The target was a PemK-like, MazF-like toxin of a type II toxin-antitoxin system from Halobacteria: MTRGQLPNRIRRGDVVWVEDPFGFDASDGTDDPDDHPYVIISTDAHPFHGTEYLAMLITTTERDEAIGVQDTDWEYGSLSKPSYISPWTVVTVKDSALFGYQGQLEPIVVDTAVEQLPPYVGL

The starting design was a minibinder of 79 residues: GLSPEEAEREAENEAFKQAMKALRIWMRKNGSSEEVLQELFDLEIQATNFVRAGNDDKELFNAMVARLVEIREKAEAEQ

Predicted structure:
């Protein structure tokens, strides 16, 4: 399944493709060097919701700390390869940089990933 | 809270979402073609836009349900 058109309104749990403005690609050769999917973790409580979002990177690299995404974890859509959310990779993405849609993850999967973040920032 | 009409609409939207999810899981397990998987995904995006806009157009909703039936039949015919 290929990427789809972005929904009119982006919401938490949406998995989107974002152009990496810095070109920081994985050098190990296991990831697509041109782009990566991201799961939106922010809600409309974000002060710039609609123009900016917080997101976490999704990769094909299995790590003990990453959250594996199963086919049943999707409200809509899917990814064709085994995929993992990296909770330590929180970034701001601009709405204007989004170019593809992969679907939406269930809230509990997003919650699981977000709940790992507080210890990483000293909470 | 929700009026009775709003609650009924939310339940219908949720049931439709679960039906699409069940079909997608079945299709991926049974190796459905990329063409049919894409047709379902296009419908999922349409439904996402419908629900997120709070759309209450019953004719449009019924058309989406009919489309899901068509996609299911195409997927079954590939087997």
């Amino acid at each position: 399944m290929t990427r789809g058109q972005l929904p009119n309104r982006i919401r938490r749990g949406d998995v989107v493709w974002v152009e990496d403005p810095f070109g920081f690609d994985a050098s190990d050769g296991t990831d697509d060097p041109d782009d990566h999917p991201y799961v939106i973790i922010s809600t409309d409580a974000h002060p710039f919701h609609g123009t900016e979002y917080l997101a976490m990177l999704i990769t094909t690299t299995e790590r003990d700390e990453a959250i594996g995404v199963q086919d049943t974890d999707w409200e809509y859509g899917s990814l064709s390869k085994p995929s993992y959310i990296s909770p330590w990779t929180v970034v701001t993405v601009k709405d204007s940089a989004l170019f593809g849609y992969q679907g939406q993850l269930e809230p509990i999967v997003v919650d699981t990933a977000v709940e790992q973040l507080p210890p990483y920032v000293g909470l | 809270g929700l009026s009775p009409e709003e609650a009924e609409r939310e339940a219908e939207n949720e049931a439709f979402k679960q039906a699409m999810k069940a079909l997608r899981i079945w299709m991926r397990k049974n190796g459905s073609s990329e063409e049919v998987l894409q047709e379902l995904f296009d419908l999922e995006i349409q439904a996402t836009n419908f629900v997120r806009a709070g759309n209450d157009d019953k004719e449009l909703f019924n058309a989406m349900v009919a489309r899901l039936v068509e996609i299911r039949e195409k997927a079954e015919a590939e087997q």

The site consisted mostly of target loops, notably the N-terminal stretch from Met1 to Arg11 and the segment from Trp74 to Leu79. Beside them lay helical Asp71 and Thr72 and a strand running from Tyr101 to Gln104. The binder's first helix faced Asp71 through Leu79 and reached Glu106, while its second lay along the N-terminal stretch and the strand, also meeting Tyr76 and Gly77. All structures and binding effects described here were computed, and none was measured. Each round altered the reference, meaning the best design up to that point, and was compared with it.

Round 1 changed arginine 24 to histidine and glutamate 34 to valine, and the variant came out far behind in the prediction. In the binder's first helix, Arg24 had hydrogen-bonded to the backbone of target Glu75 and Gly77 and rested against Tyr76. Binder Glu34, in the second helix, had only grazed target Met1 and Thr2. The variant could not be placed reliably on the target. Histidine lacks arginine's reach, but the paired substitutions left the cause open.

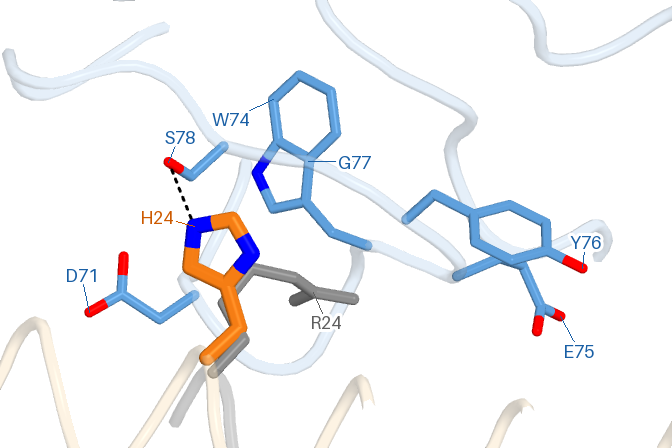
Arginine 24 to histidine near target Glu75, Tyr76 and Gly77, with the old side chain gray, the new one orange and target residues blue. Throughout, dashed lines are the polar contacts of just the one model drawn; the text goes by what most predictions agree on, which may be fewer bonds.

In round 2, arginine 28 to asparagine with glutamate 44 to proline was predicted to be severely damaging. Binder Arg28, in the first helix, had formed a salt bridge with target Asp71 and hydrogen bonds to Ser78 and the Leu79 backbone. Binder Glu44, in the second, had lain against target Tyr76 and bonded to the Gly77 backbone. No dependable complex emerged. Asparagine removes the charge and proline tends to disrupt helices, so either could have been responsible.

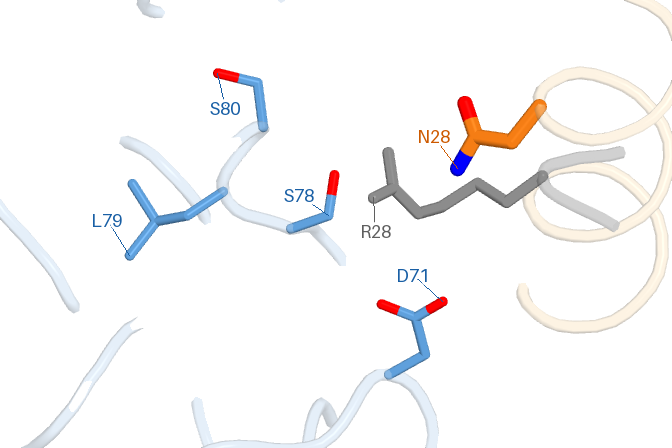
Arginine 28 to asparagine, beside target Asp71, Ser78 and Leu79.

Round 3 tried arginine 24 to methionine alone, which made the design far less likely to bind, by the model. Again the binding geometry was uncertain. Methionine is long and flexible but cannot donate hydrogen bonds from its side chain, suggesting that arginine's polar end, engaging the target's loop backbone, mattered more than its bulk.

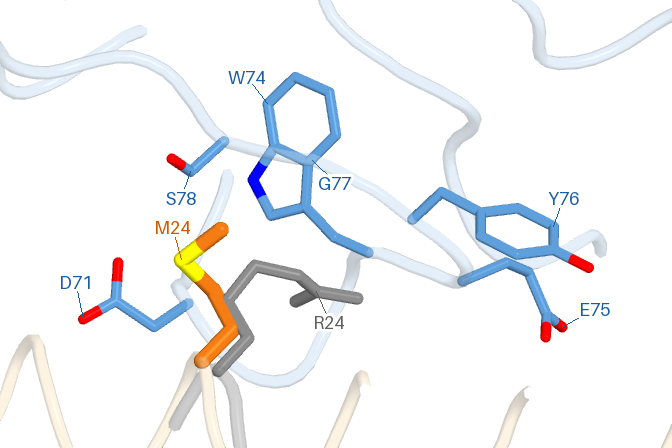
Arginine 24 to methionine, with the target segment from Trp74 to Ser78.

Glutamate 44 to threonine, in round 4, was predicted to weaken binding greatly. Threonine still touched target Tyr76, and binder Asn49 gained contact with target Pro7, but the hydrogen bond to the Gly77 backbone disappeared. The short, branched side chain probably could not span that gap, and contact with the tyrosine seemed insufficient by itself.

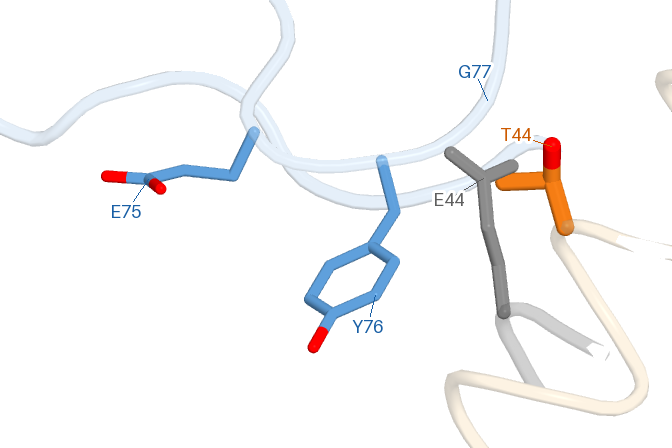
Glutamate 44 to threonine, next to target Glu75, Tyr76 and Gly77.

With phenylalanine 41 to tyrosine, the round 5 design was predicted to bind much worse. Phe41, in the binder's second helix, had nestled among target Met1, Gly4, Gly77 and Tyr101 through Gly103. Tyrosine added hydrogen bonds to the backbone of Gly4 and Tyr101 but gave up the close fit against Tyr101 and Gly103. Binder Ile45 also lost target Gly4, while binder Asn49 picked up Pro7. The hydroxyl may have displaced the ring within a snug hollow, at a cost its new bonds did not repay.

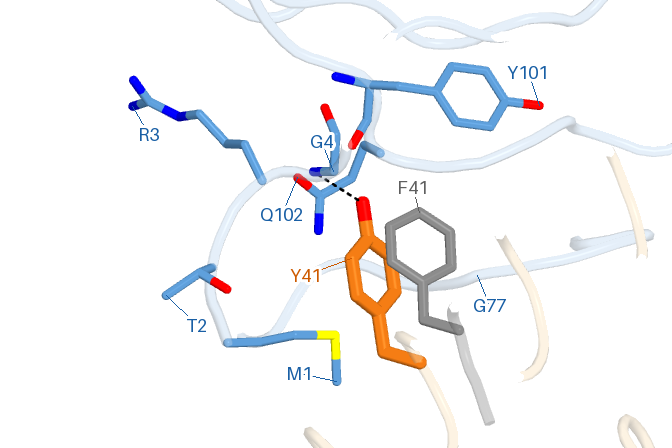
Phenylalanine 41 to tyrosine, among target Met1, Gly4, Gly77, Tyr101 and Gln102.

Round 6 combined glutamate 34 to arginine with glutamate 44 to tryptophan and fell far behind in the prediction. The model gave no trustworthy arrangement of the two chains. Binder Glu34 had been peripheral, whereas a bulky indole at 44 could hardly reproduce glutamate's bond to target Gly77. That reading agreed with round 4, although the charge reversal at 34 might also have contributed.

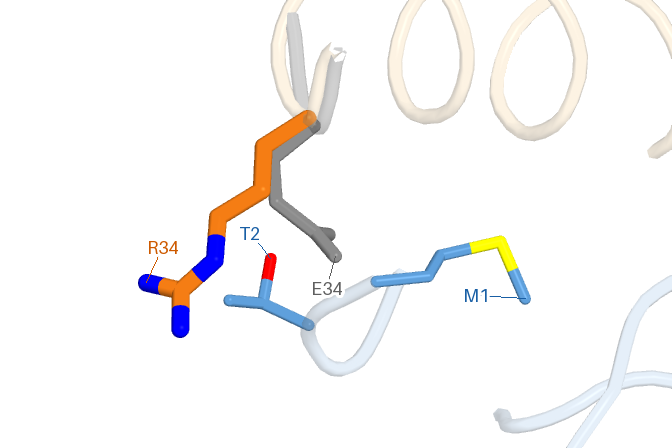
Glutamate 34 to arginine near target Met1 and Thr2, with the variant laid onto the earlier design's pose.

Round 7 changed asparagine 49 to isoleucine, which was predicted to be advantageous. Asn49, in the binder's second helix, had touched target Asn8 and hydrogen-bonded to its backbone. Isoleucine gave up both interactions and settled against Gln5. A nonpolar side chain may have suited this stretch of loop because it could cover surface without the cost of stripping water from an amide. This design became the reference, and Ile49 was carried forward.

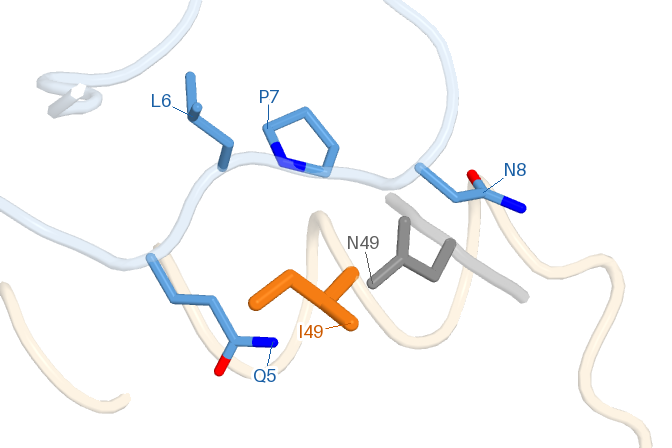
Asparagine 49 to isoleucine, alongside target Gln5, Leu6, Pro7 and Asn8.

In round 8, lysine 21 to leucine was predicted to weaken binding sharply. From the binder's first helix, Lys21 had made a salt bridge with target Glu106 and a hydrogen bond to the Thr72 backbone. Leucine merely leaned on Asp71 and Thr72. Binder Arg24 also shifted toward target Ser78, losing the backbone bonds to Asp71, Trp74 and Gly77 that it made in the new reference. Binder Phe41 gained contact with target Gly4, but the lost polar interactions apparently counted for more.

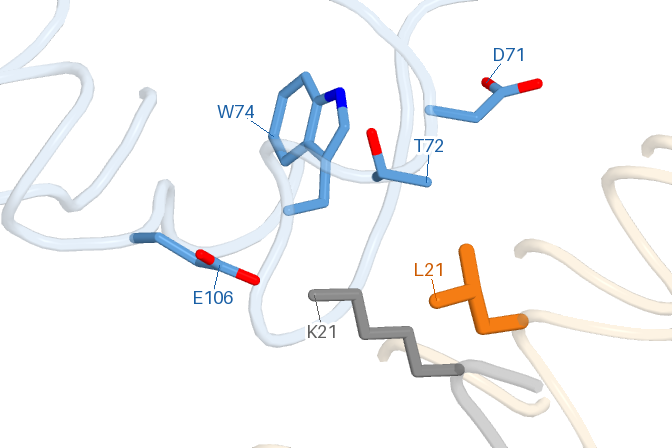
Lysine 21 to leucine, near target Asp71, Thr72, Trp74 and Glu106.

Arginine 24 to lysine and glutamine 38 to methionine, made together in round 9, left the design much less likely to bind, by the model. No well-defined complex was obtained. Lysine kept the charge but lacked the broad guanidinium group with which Arg24 had bridged the target's backbone. Methionine removed the amide through which binder Gln38, in the second helix, had hydrogen-bonded to target Thr2. The effects could not be separated.

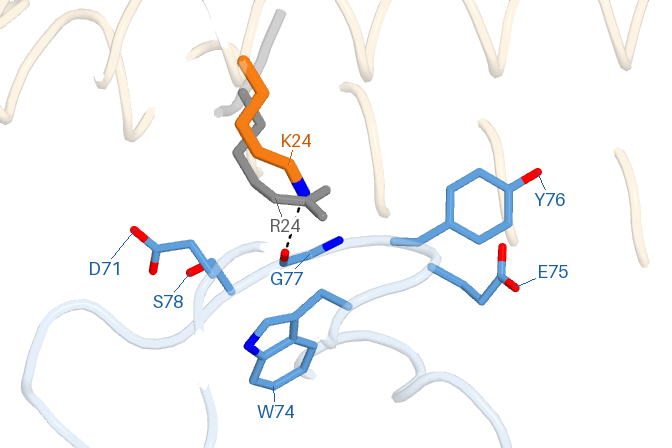
Arginine 24 to lysine, facing target Asp71 and Trp74 through Ser78.

Round 10 changed arginine 28 to lysine and was predicted to be tolerated, finishing about level with the reference. Lysine retained the contact and salt bridge with target Asp71 while dropping the hydrogen bonds to Ser78 and Leu79. Those bonds therefore looked dispensable as long as the charge pair remained. The substitution was not adopted from this round.

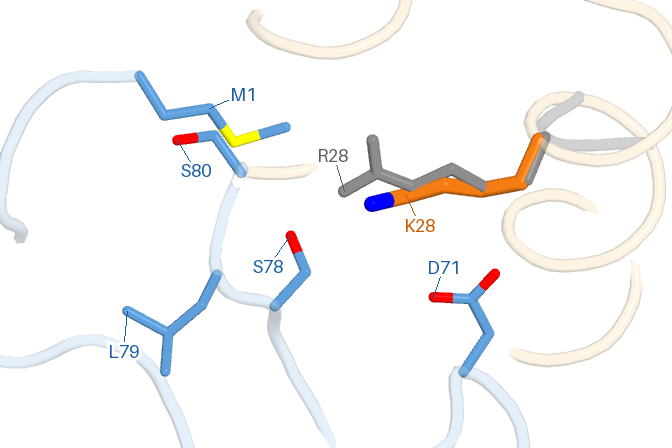
Arginine 28 to lysine, with target Asp71, Ser78 and Leu79.

Glutamate 12 to aspartate, in round 11, left predicted binding essentially unchanged. Neither side chain made a lasting contact with the target from this position in the binder's first helix, and the charge was conserved. The reference stayed as it was.

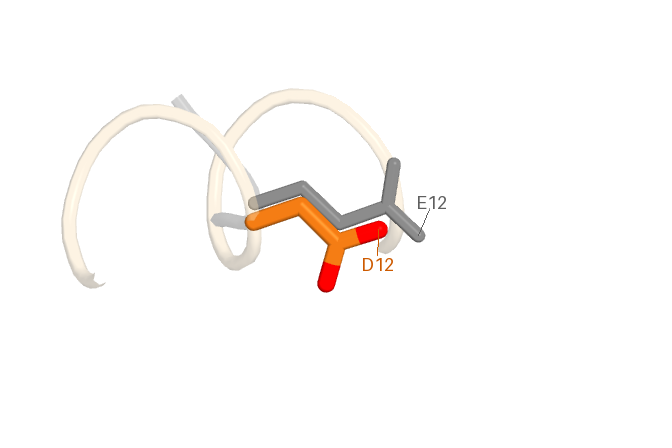
Glutamate 12 to aspartate, with no target residue close enough to be drawn.

Round 12 paired arginine 28 to lysine with threonine 48 to valine and came out ahead in the prediction. Lys28 again held the salt bridge with target Asp71. In the binder's second helix, Thr48 had touched only target Tyr101 in the reference, whereas valine also met Pro7 and Tyr76. Binder Ile49 gained Pro7 too, though Arg24 lost its bond to target Asp71 and Glu44 sat less closely against Gly77. Since Lys28 alone had been neutral, valine probably supplied the gain, putting a methyl in place of a hydroxyl among proline and aromatic rings. Both substitutions entered the reference.

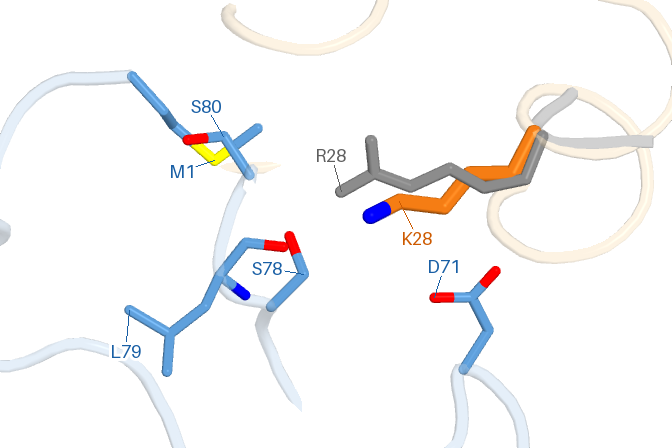
Arginine 28 to lysine, shown with target Met1, Asp71 and Ser78 through Ser80.

In round 13, glutamate 44 to tyrosine with alanine 53 to threonine was predicted to be highly damaging. The model could not settle on a bound position. Binder Ala53, in the second helix, had only brushed target Asn8, so suspicion fell mainly on the loss of Glu44 and its bond to target Gly77. This fitted the other replacements at 44 without clearing the threonine.

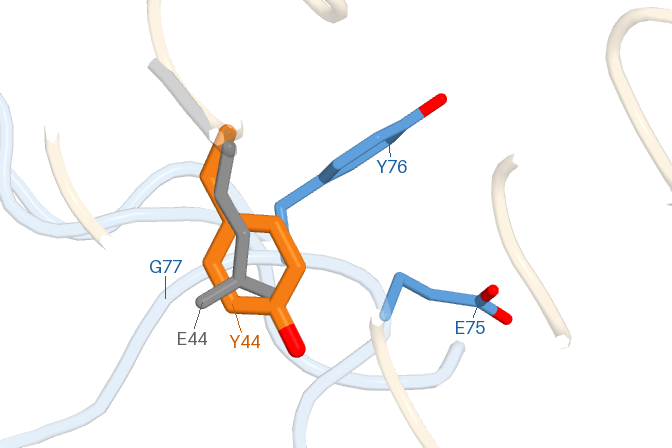
Glutamate 44 to tyrosine, beside target Glu75, Tyr76 and Gly77.

Round 14 introduced lysine 21 to arginine and phenylalanine 41 to leucine, and the pair was predicted to bind worse. Arginine preserved the salt bridge with target Glu106 and the Thr72 backbone bond, adding another to Trp74. Leucine kept only Gly77 of the ring's neighbors, losing Met1, Gly4 and Gln102. Binder Lys17 and Ile45 slipped away from target Glu75 and Gly4 respectively, while Ile49 reached Leu6. The contacts pointed toward the leucine, but this round could not establish that.

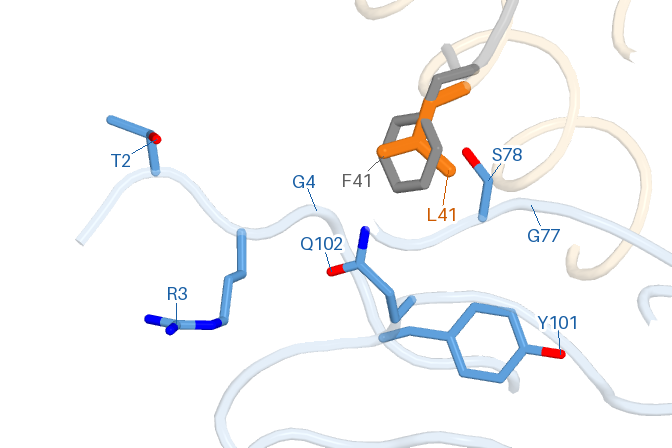
Phenylalanine 41 to leucine, among target Gly4, Gly77, Tyr101 and Gln102.

Phenylalanine 41 to leucine by itself, in round 15, also came out behind in the prediction. Leucine touched target Gly77 and Gln102 but missed Met1 and Gly4, and binder Ile45 and Ile49 lost Gly4 and Pro7 respectively. It could thus account for the previous result without any harm from Arg21. Taken with the tyrosine variant, this suggested a hollow that suited a flat, wholly nonpolar ring.

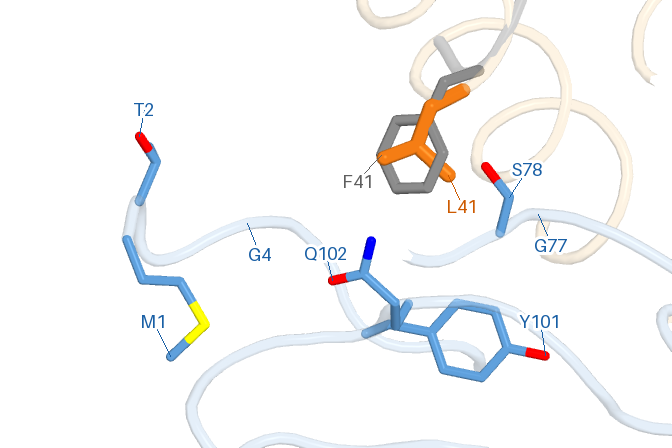
Phenylalanine 41 to leucine, with target Met1, Gly4, Gly77 and Gln102.

Round 16 changed lysine 21 to glutamate and was predicted to weaken binding. The interactions with target Thr72 vanished, and the salt bridge gave way to a negative charge close to Glu106. Like leucine, glutamate removed a positive hydrogen-bond donor, the likely common cause. The contacts did not explain why leucine, tried on an earlier reference, had caused the larger drop.

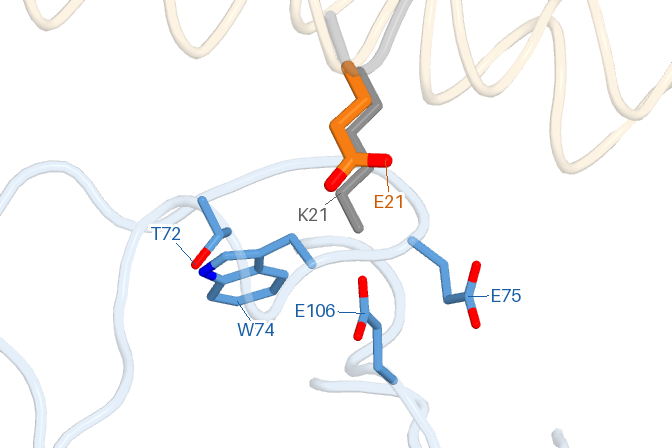
Lysine 21 to glutamate, near target Thr72, Glu75 and Glu106.

The best design overall came from round 12 and carried arginine 28 to lysine, threonine 48 to valine and asparagine 49 to isoleucine. It was predicted to bind far better than the start, with a confidently modelled interface.

Its sequence was: GLSPEEAEREAENEAFKQAMKALRIWMKKNGSSEEVLQELFDLEIQAVIFVRAGNDDKELFNAMVARLVEIREKAEAEQ

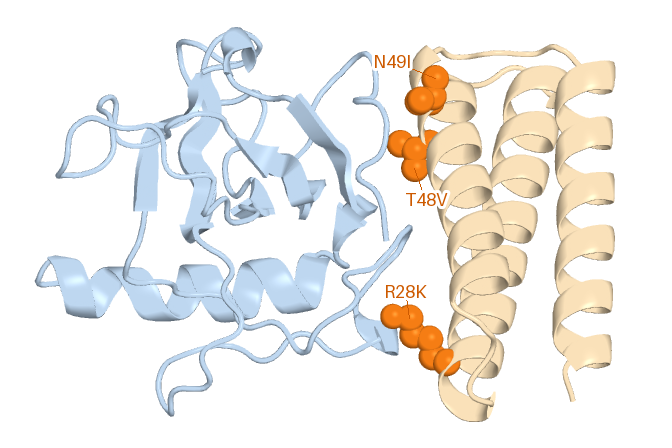
The whole final complex, with the target pale blue, the binder pale orange and the side chains that differ from the start as orange spheres.

On the binder's first helix, the predictions favored positive, hydrogen-bonding side chains: lysine at 21 for target Glu106 and Thr72, arginine at 24 for the backbone around Gly77, and lysine or arginine at 28 for Asp71. On the second, they favored phenylalanine at 41 between target Gly4, Gly77 and Gln102, glutamate at 44 for the Gly77 backbone, and nonpolar valine and isoleucine at 48 and 49 around Pro7. Binder Lys17, Met20, Ile25, Gln38, Ile45 and Arg52 also lined the interface, but none was varied alone. The predictions argued against leucine or an acid at 21, replacing Arg24 or Glu44, and either shrinking or hydroxylating the ring at 41.